# A nanobody against a bacterial lysozyme

The surface covered by this nanobody is a mostly helical patch of a bacterial lysozyme, where two stretches of the target chain lie side by side and mix hydrophobic, polar and charged residues.

Target sequence: MPTLIGELSRDEGRRARIYTDTVGKISGGVGRNLSDVPFSDDEINLMLTNDVARACAGLDKGLPWWRSLDPVRQRVMVNMAFNLGIEGLLTFINTLAFIKAGSWDQAASGMLNSKWAKQVGARAQRLAQMMRTGETA

Starting nanobody: QVQLAETGGGLVQPGGARTLSCAASESISGIYFLGWYRQAPGKPRELVAEITNRGNTIYGDSLKGRFTISRDNAANTVNLQMNNLAPEDTALYYCNAALPGDDPGEDYWGQGTQVTVSS

Predicted complex (target, then binder):
């Protein structure tokens, strides 16, 4: 199998970005026609795991104190960074100061008083409740 | 300072279509949400459409399907395609750039462009 995998990687090419193939189909990876062959659950879960790791790396660089939060509030931070990117999350100047200080009611209110909250609706309400209470919502 | 300039307004017949364009004076930051709002006489300003820094879109109630927002980073513009226009769509349309969080920085607004759908 390693020989065949190497042969296919060479013959099909190895593409990290999508492209249009010679017959007009959207393809990617090692010659996968993504219109006809969907991602498997295992592939989706691997992508999600990698994307969560990227969000955590952003938090480590921009808001290193985030790891001192309880697990529920850590999940709020990761969810927001996943959605907005770390640079978008950093625009929550007052809210982040409240989170760092443990001022949970003010932090939750700050999350809801944002352009992001209007954008994502119920997602922001649920995450703000988790921030306020420290409990899964 | 980002300055926003809207074009494409004017008079249109019912059922007609129109594209509004908003040009930014400098490169639009990747963290800004870009959007279109409108204000009809005697009514509050309301969201028409917004495109996030990640490319996701939202629309005001009942506008999805008729209106389409897009951004063109090469042309430094955000556009609003409006189809099947009706007299209730008559309003002053504003371009907006806003940060997603509670940063004390101000939103940027254009001067507005009037769209009038004849009755």
């Amino acid at each position: 199998m390693p020989t065949l995998i190497g042969e296919l990687s060479r013959d099909e090419g190895r593409r990290a970005r999508i492209y249009t193939d010679t017959v007009g189909k959207i393809s990617g990876g090692v010659g996968r026609n993504l219109s006809d062959v969907p991602f498997s659950d295992d592939e989706i879960n691997l992508m999600l795991t990698n994307d969560v790791a990227r969000a955590c790396a952003g938090l480590d660089k921009g808001l290193p104190w985030w790891r001192s939060l309880d697990p529920v509030r850590q999940r709020v931070m990761v969810n927001m960074a996943f959605n907005l990117g770390i640079e978008g999350l950093l625009t929550f100047i007052n809210t982040l100061a409240f989170i760092k200080a443990g001022s949970w009611d003010q932090a939750a209110s700050g999350m809801l008083n944002s352009k992001w909250a209007k954008q994502v609706g119920a997602r922001a309400q649920r995450l703000a409740q988790m921030m306020r209470t420290g409990e899964t919502a | 300072q980002v300055q926003l300039a809207e074009t494409g307004g004017g008079l249109v017949q019912p059922g007609g279509a129109r594209t509004l364009s908003c040009a930014a004076s400098e490169s639009i930051s990747g963290i800004y949400f870009l959007g279109w709002y409108r204000q009809a006489p005697g009514k509050p300003r309301e969201l028409v459409a917004e495109i996030t820094n990640r490319g996701n879109t939202i629309y005001g109630d009942s506008l999805k399907g008729r209106f389409t927002i897009s951004r063109d980073n090469a042309a430094n513009t955000v556009n609003l395609q409006m189809n099947n226009l009706a007299p209730e769509d008559t309003a002053l349309y504003y371009c907006n750039a806003a940060l997603p969080g509670d940063d004390p920085g101000e939103d940027y607004w254009g001067q507005g462009t009037q769209v009038t759908v004849s009755s």

Residues are numbered sequentially along each chain, without an antibody numbering scheme. Every structure and effect described here is a computed prediction, untested at the bench. Each mutant is built from, and compared with, the best design so far, called the template.

## The binding loops across the patch

The binder's Thr52, in CDR2, rests against the target's Gln119. In CDR3, Gly101 hydrogen-bonds through its backbone to target Thr91, and Asp103 touches target Ile93. Can T52D, G101K and D103L together be regarded as beneficial?

No, they are predicted to be highly detrimental. The mutant has no reliable placement on the target. A long lysine may crowd the space beside Thr91, but the three mutations cannot be judged separately.

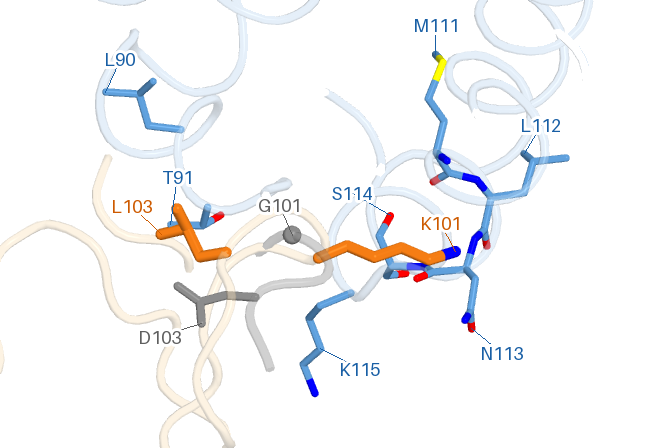
G101K and D103L, laid onto the template's pose near target Thr91 and Lys115, with old side chains gray, new ones orange and target residues blue. In every panel, a dashed line is a polar contact in that particular model; the description keeps to bonds found in a majority of the models.

Binder Ile31, in CDR1, leans on target Glu87, Arg54 in CDR2 grazes the target from Phe82 to Gly85, and Gly101 bonds to Thr91. Does the I31D, R54E, G101D mutant outperform the template?

No, it is predicted to underperform by a wide margin, and its position becomes uncertain. All three mutations add negative charge, and Asp31 could repel Glu87, though that is only one possible cause.

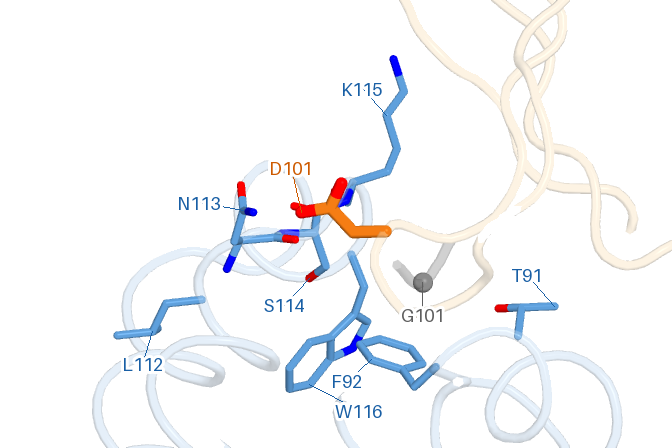
G101D, laid onto the template's pose near target Thr91, Phe92 and Trp116.

The ring of binder Phe33, in CDR1, lies against target Leu84, Lys115 and Gln119. Does F33P give the target a stronger partner?

No, a much weaker one is predicted, with no dependable binding arrangement. Proline probably cannot bridge both stretches of the patch as the ring does, and it may also distort the binder's backbone.

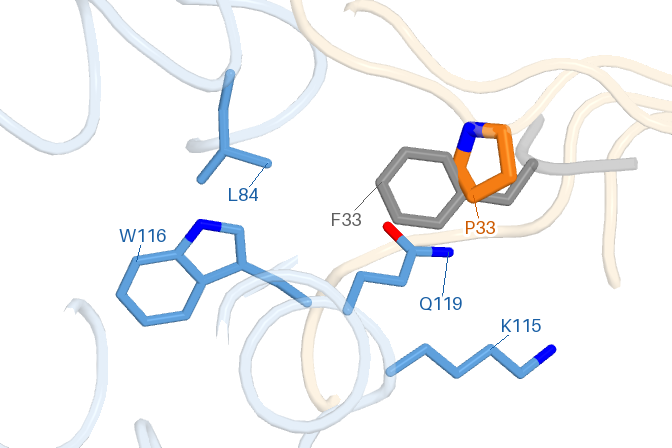
F33P beside target Leu84, Lys115, Trp116 and Gln119.

Binder Ile58, in CDR2, sits against target Gln119, whereas Leu34 in CDR1 and Glu106 in CDR3 make no lasting contact. Do L34M, I58R and E106D undermine what the template does well?

Yes, they undermine predicted binding. Arg58 only brushes Gln119, Asp106 only brushes Thr91, and Met34 stays clear. Binder Tyr32 gains contact with Leu84, but Ile31 leaves Glu87, and hydrogen bonds disappear from framework Tyr37 to Lys115 and from Asn53 to the Leu84 backbone. Such scattered losses suggest that the binder sits differently.

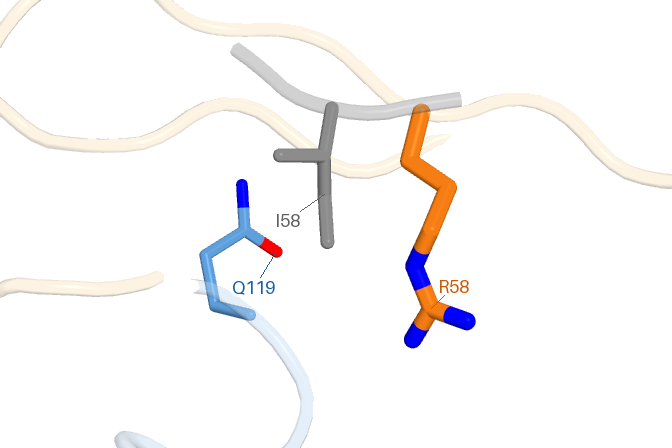
I58R beside target Gln119.

Binder Asp102, in CDR3, touches target Phe92 and Asn94 and hydrogen-bonds to the backbone from Ile93 to Thr95, as well as to the Thr95 side chain. Phe33 spans Leu84, Lys115 and Gln119, and Gly101 bonds to Thr91. After F33P, G101A and D102S, does the binder hold the target more or less avidly?

Far less avidly, the prediction suggests, and no clear pose emerges. F33P does as much by itself, so this mutant says little about the other two mutations.

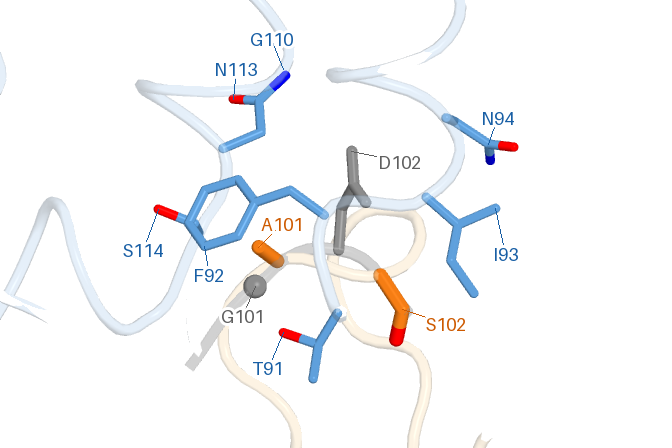
D102S and G101A near target Thr91, Phe92, Ile93 and Asn94.

## Around the target's Glu87, Thr91 and Lys115

Binder Leu99, in CDR3, nestles against target Thr91. Can L99Y be regarded as beneficial?

No, it is predicted to be inconsequential. Tyr99 meets the same threonine, so there seems to be room for a ring but no new partner for it.

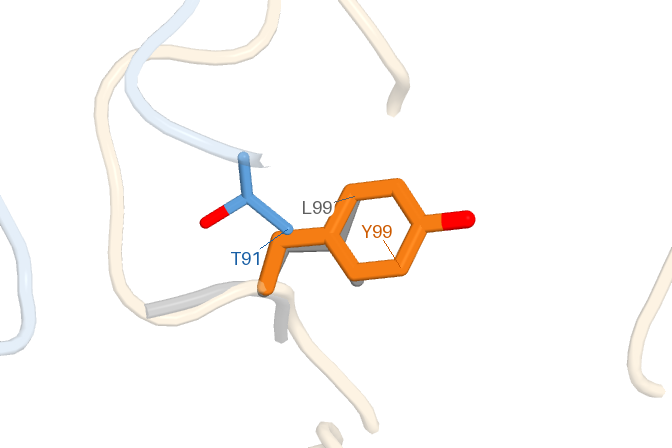
L99Y beside target Thr91.

L99M replaces that same leucine beside Thr91 with an unbranched side chain. Does this mutant outperform the template?

No, it underperforms in the prediction. Met99 still touches Thr91 and binder Tyr32 reaches Leu84, but the Ile31 contact with Glu87, the Glu50 packing against Gln119 and the Asn53 bond to Leu84 are lost. Flexible methionine may brace the loops less well than leucine or tyrosine.

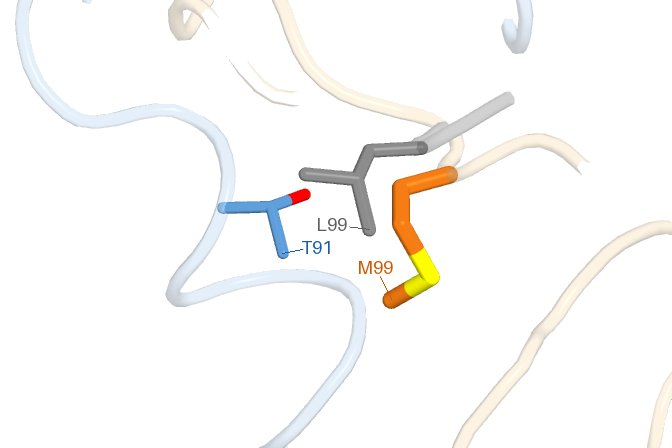
L99M beside target Thr91.

Binder Glu50, in CDR2, forms a salt bridge with target Lys115 and both touches and hydrogen-bonds to Gln119. Does E50F give the target a stronger partner?

No, a weaker one is expected, and the mutant cannot be placed with confidence. Phenylalanine can neither balance the lysine's charge nor replace the hydrogen bond, which is the likely cost.

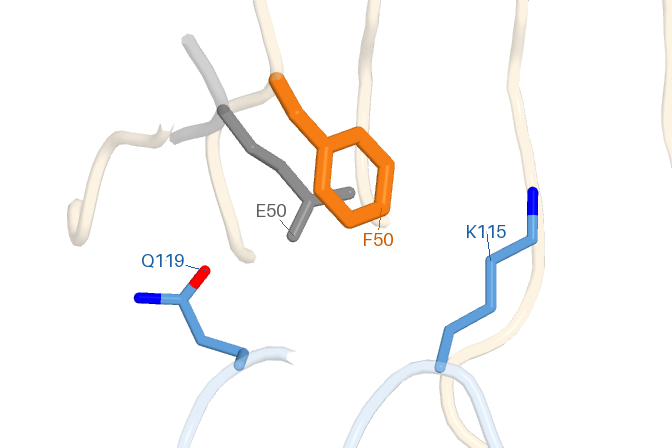
E50F beside target Lys115 and Gln119.

Binder Ile31 has target Glu87 as its only partner. Does I31Y undermine the template's hold?

No, predicted binding keeps pace. Tyr31 keeps Glu87 and also reaches Gly88. The position appears to accept a larger residue without profiting from the added contact.

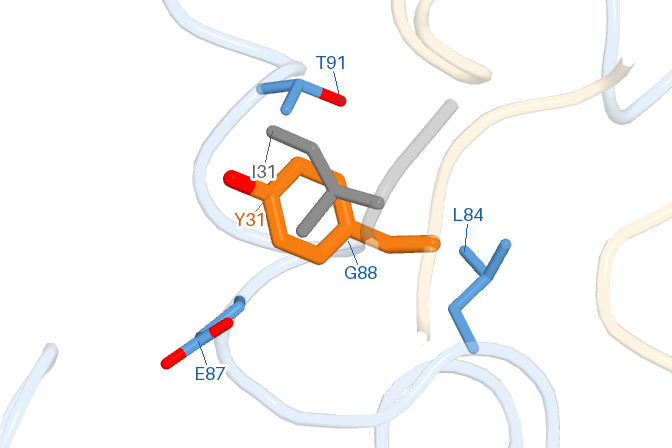
I31Y near target Leu84, Glu87, Gly88 and Thr91.

Binder Gly101 has no side chain and meets target Thr91 through a backbone hydrogen bond. After G101L, is binding more or less avid?

Less avid, by prediction. Leu101 presses against Thr91 without that bond. Binder Arg54 gains contact with Asn83 and Pro100 with Phe92, but Pro100 loses its backbone bond to Trp116, and Asp102 its bond to Ile93. Glycine probably lets CDR3 adopt a close fit that extra packing cannot replace.

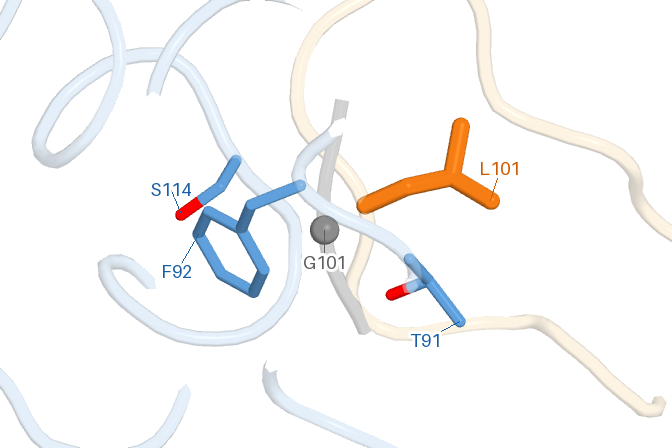
G101L near target Thr91, Phe92 and Ser114.

## The binder's Phe33 and the surrounding loops

Binder Ile31 touches target Glu87, Phe33 covers Leu84, Lys115 and Gln119, and Glu50 engages Lys115 and Gln119. Can I31L, F33L and E50T be regarded as beneficial?

No, they are predicted to be detrimental. Leu31 keeps Glu87, but Leu33 no longer reaches Leu84, and Thr50 merely rests against Gln119. Lys115 loses its bonds to binder positions 37 and 50 and pairs with Asp107 instead. That substitute salt bridge apparently does not make up for the combined losses.

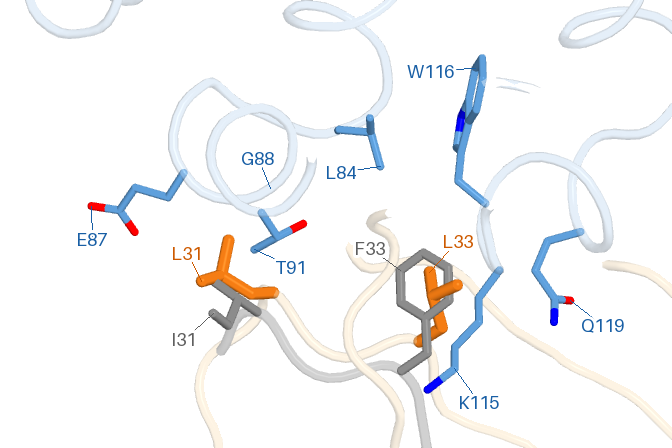
F33L and I31L near target Leu84, Glu87, Lys115 and Gln119.

Binder Phe33 and Ile58 both contact target Gln119, with Phe33 also covering Leu84 and Lys115, while Asp102 bonds along Ile93 to Thr95. Does the F33M, I58F, D102I mutant outperform the template?

No, it is predicted to fall far short, with no trustworthy pose. Isoleucine cannot reproduce the hydrogen bonds of an aspartate side chain, though the ring is lost from position 33 at the same time.

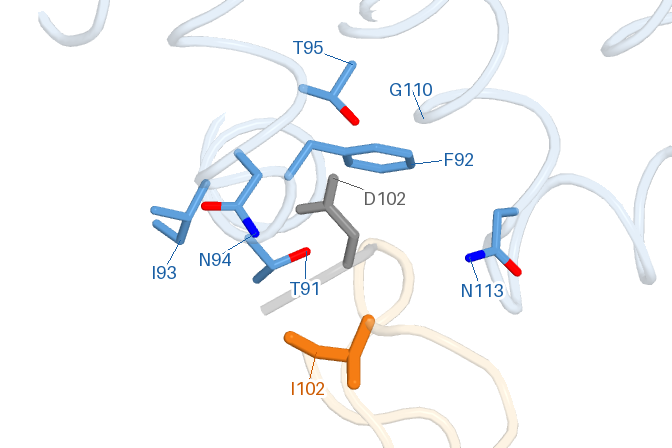
D102I near target Phe92, Ile93, Asn94 and Thr95.

Binder Pro100, in CDR3, fits against target Leu84, Gly88 and Thr91 and makes backbone hydrogen bonds with Lys115 and Trp116. Phe33 shares Leu84 and Lys115 with it, and Asp102 holds Ile93 to Thr95. Do F33Q, P100E and D102T give the target a stronger partner?

No, a far weaker one is predicted, and its placement is unresolved. Polar residues replace two hydrophobic rings near Leu84, and CDR3 may lose rigidity, but no single mutation can be blamed.

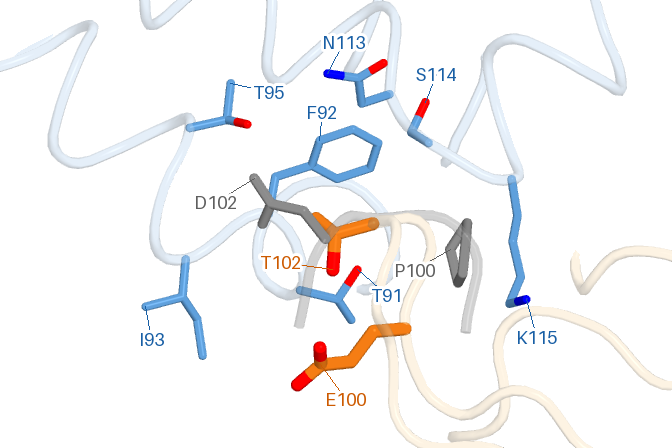
D102T and P100E near target Thr91, Ile93, Thr95 and Lys115.

## The rim of the interface

Binder Gly30, in CDR1, has no persistent contact with the target. Does G30S undermine what the template does well?

No, it builds on it in the prediction, and this mutant becomes the template. Ser30 makes no steady contact either, and Glu50 stops packing against Gln119, so the contacts do not explain the gain. Serine might restrain the loop.

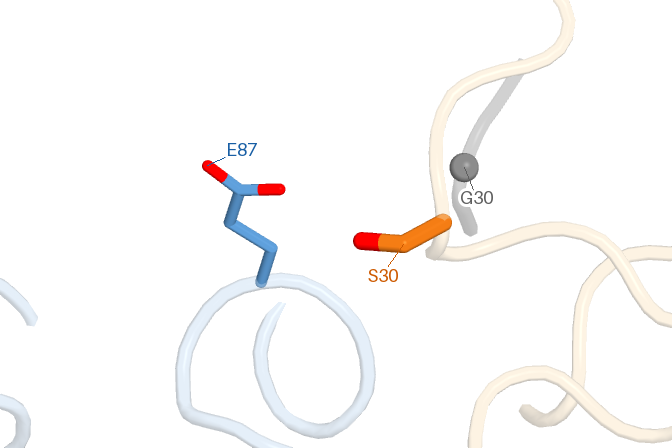
G30S with target Glu87 nearby.

In this template, binder Ile58 only skims target Gln119, and Glu106 and Asp107 in CDR3 have no regular partner. After I58K, E106G and D107E, is binding more or less avid?

Less avid, according to the prediction. Lys58 still only skims Gln119, and the other two remain out of contact. Binder Ile31 loses Glu87 and Glu50 loses its hydrogen bond to Gln119, suggesting an indirect effect.

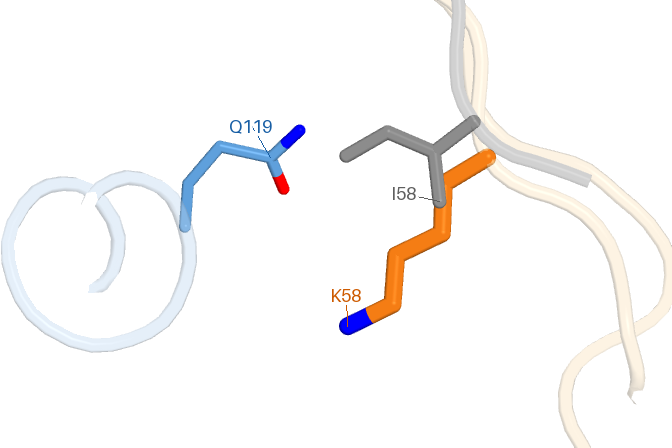
I58K beside target Gln119.

Binder Ser29, in CDR1, stays off the target, Ile58 skims target Gln119, and Asp103 now shares a backbone hydrogen bond with Thr91. Can S29F, I58K and D103R be regarded as beneficial?

Yes, they are predicted to be beneficial, and all three pass into the template. Phe29 makes no steady contact, but Lys58 lies against Gln119 and hydrogen-bonds to the Lys118 backbone. Arg103 keeps the backbone bond and settles against Thr91 and Ile93. Binder Phe33 and Arg54 pick up contact with Leu84, while Glu50 loses its Gln119 bond. Long side chains may extend the grip at both edges, but I58K also appears in the preceding mutant, so the credit belongs to the combination.

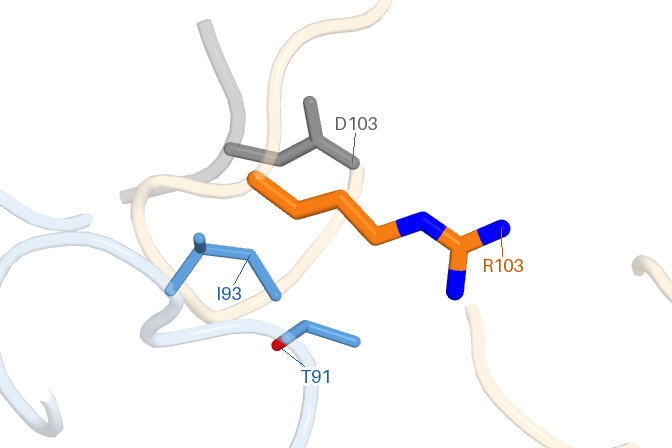
D103R beside target Thr91 and Ile93.

Binder Glu106 still has no steady partner on the target. Does the E106G mutant outperform the template?

Yes, it is predicted to outperform it, and the mutation is kept. Gly106 is also out of contact, leaving the gain unexplained at the interface. Removing a charge or freeing CDR3 might help. Its earlier showing with I58K and D107E could reflect D107E or the different background.

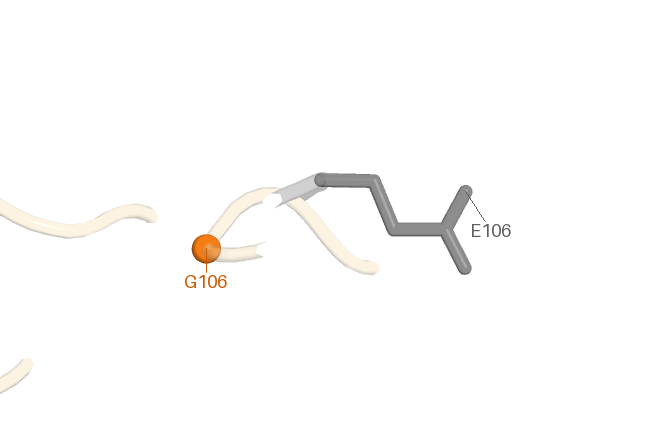
E106G, with no target residue close enough to be drawn.

## The whole interface

The best design carries S29F, G30S, I58K, D103R and E106G. It is predicted to bind far better than the starting nanobody, with a confidently modelled interface.

Final nanobody: QVQLAETGGGLVQPGGARTLSCAASESIFSIYFLGWYRQAPGKPRELVAEITNRGNTKYGDSLKGRFTISRDNAANTVNLQMNNLAPEDTALYYCNAALPGDRPGGDYWGQGTQVTVSS

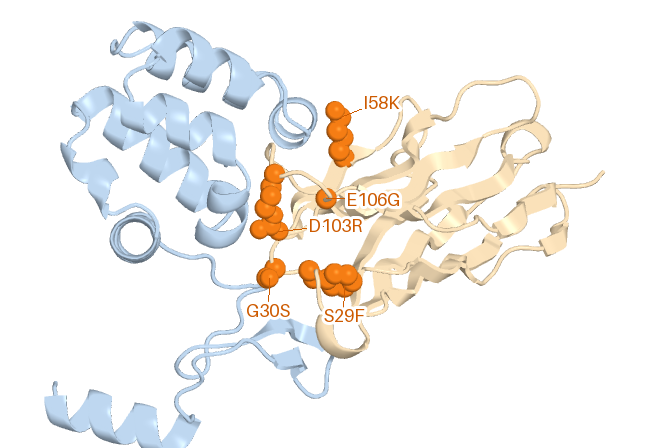
The final complex, with the target pale blue, the binder pale orange and the side chains changed from the start as orange spheres.

The predictions favor keeping the binder's core intact. That means an aromatic Phe33 across target Leu84, Lys115, Trp116 and Gln119, with acidic Glu50 and the Tyr37 hydroxyl meeting Lys115, and Asn53 bonding to the Leu84 backbone. In CDR3, rigid Pro100, tiny Gly101 and hydrogen-bonding Asp102 fit between the target's two stretches and along Thr91 to Thr95. Single mutations support this at positions 33, 50 and 101, while the case for the others rests on contacts and combined mutations.

The predictions leave more freedom at the rim. Positions 31 and 99 accept tyrosine without gain. Long, basic Lys58 and Arg103 are favored together with Phe29, and Ser30 and Gly106 help without steady contact. They disfavor proline at 33, phenylalanine at 50, methionine at 99 and bulk at 101, and they warn against trading the hydrogen bonds of CDR3 for extra packing.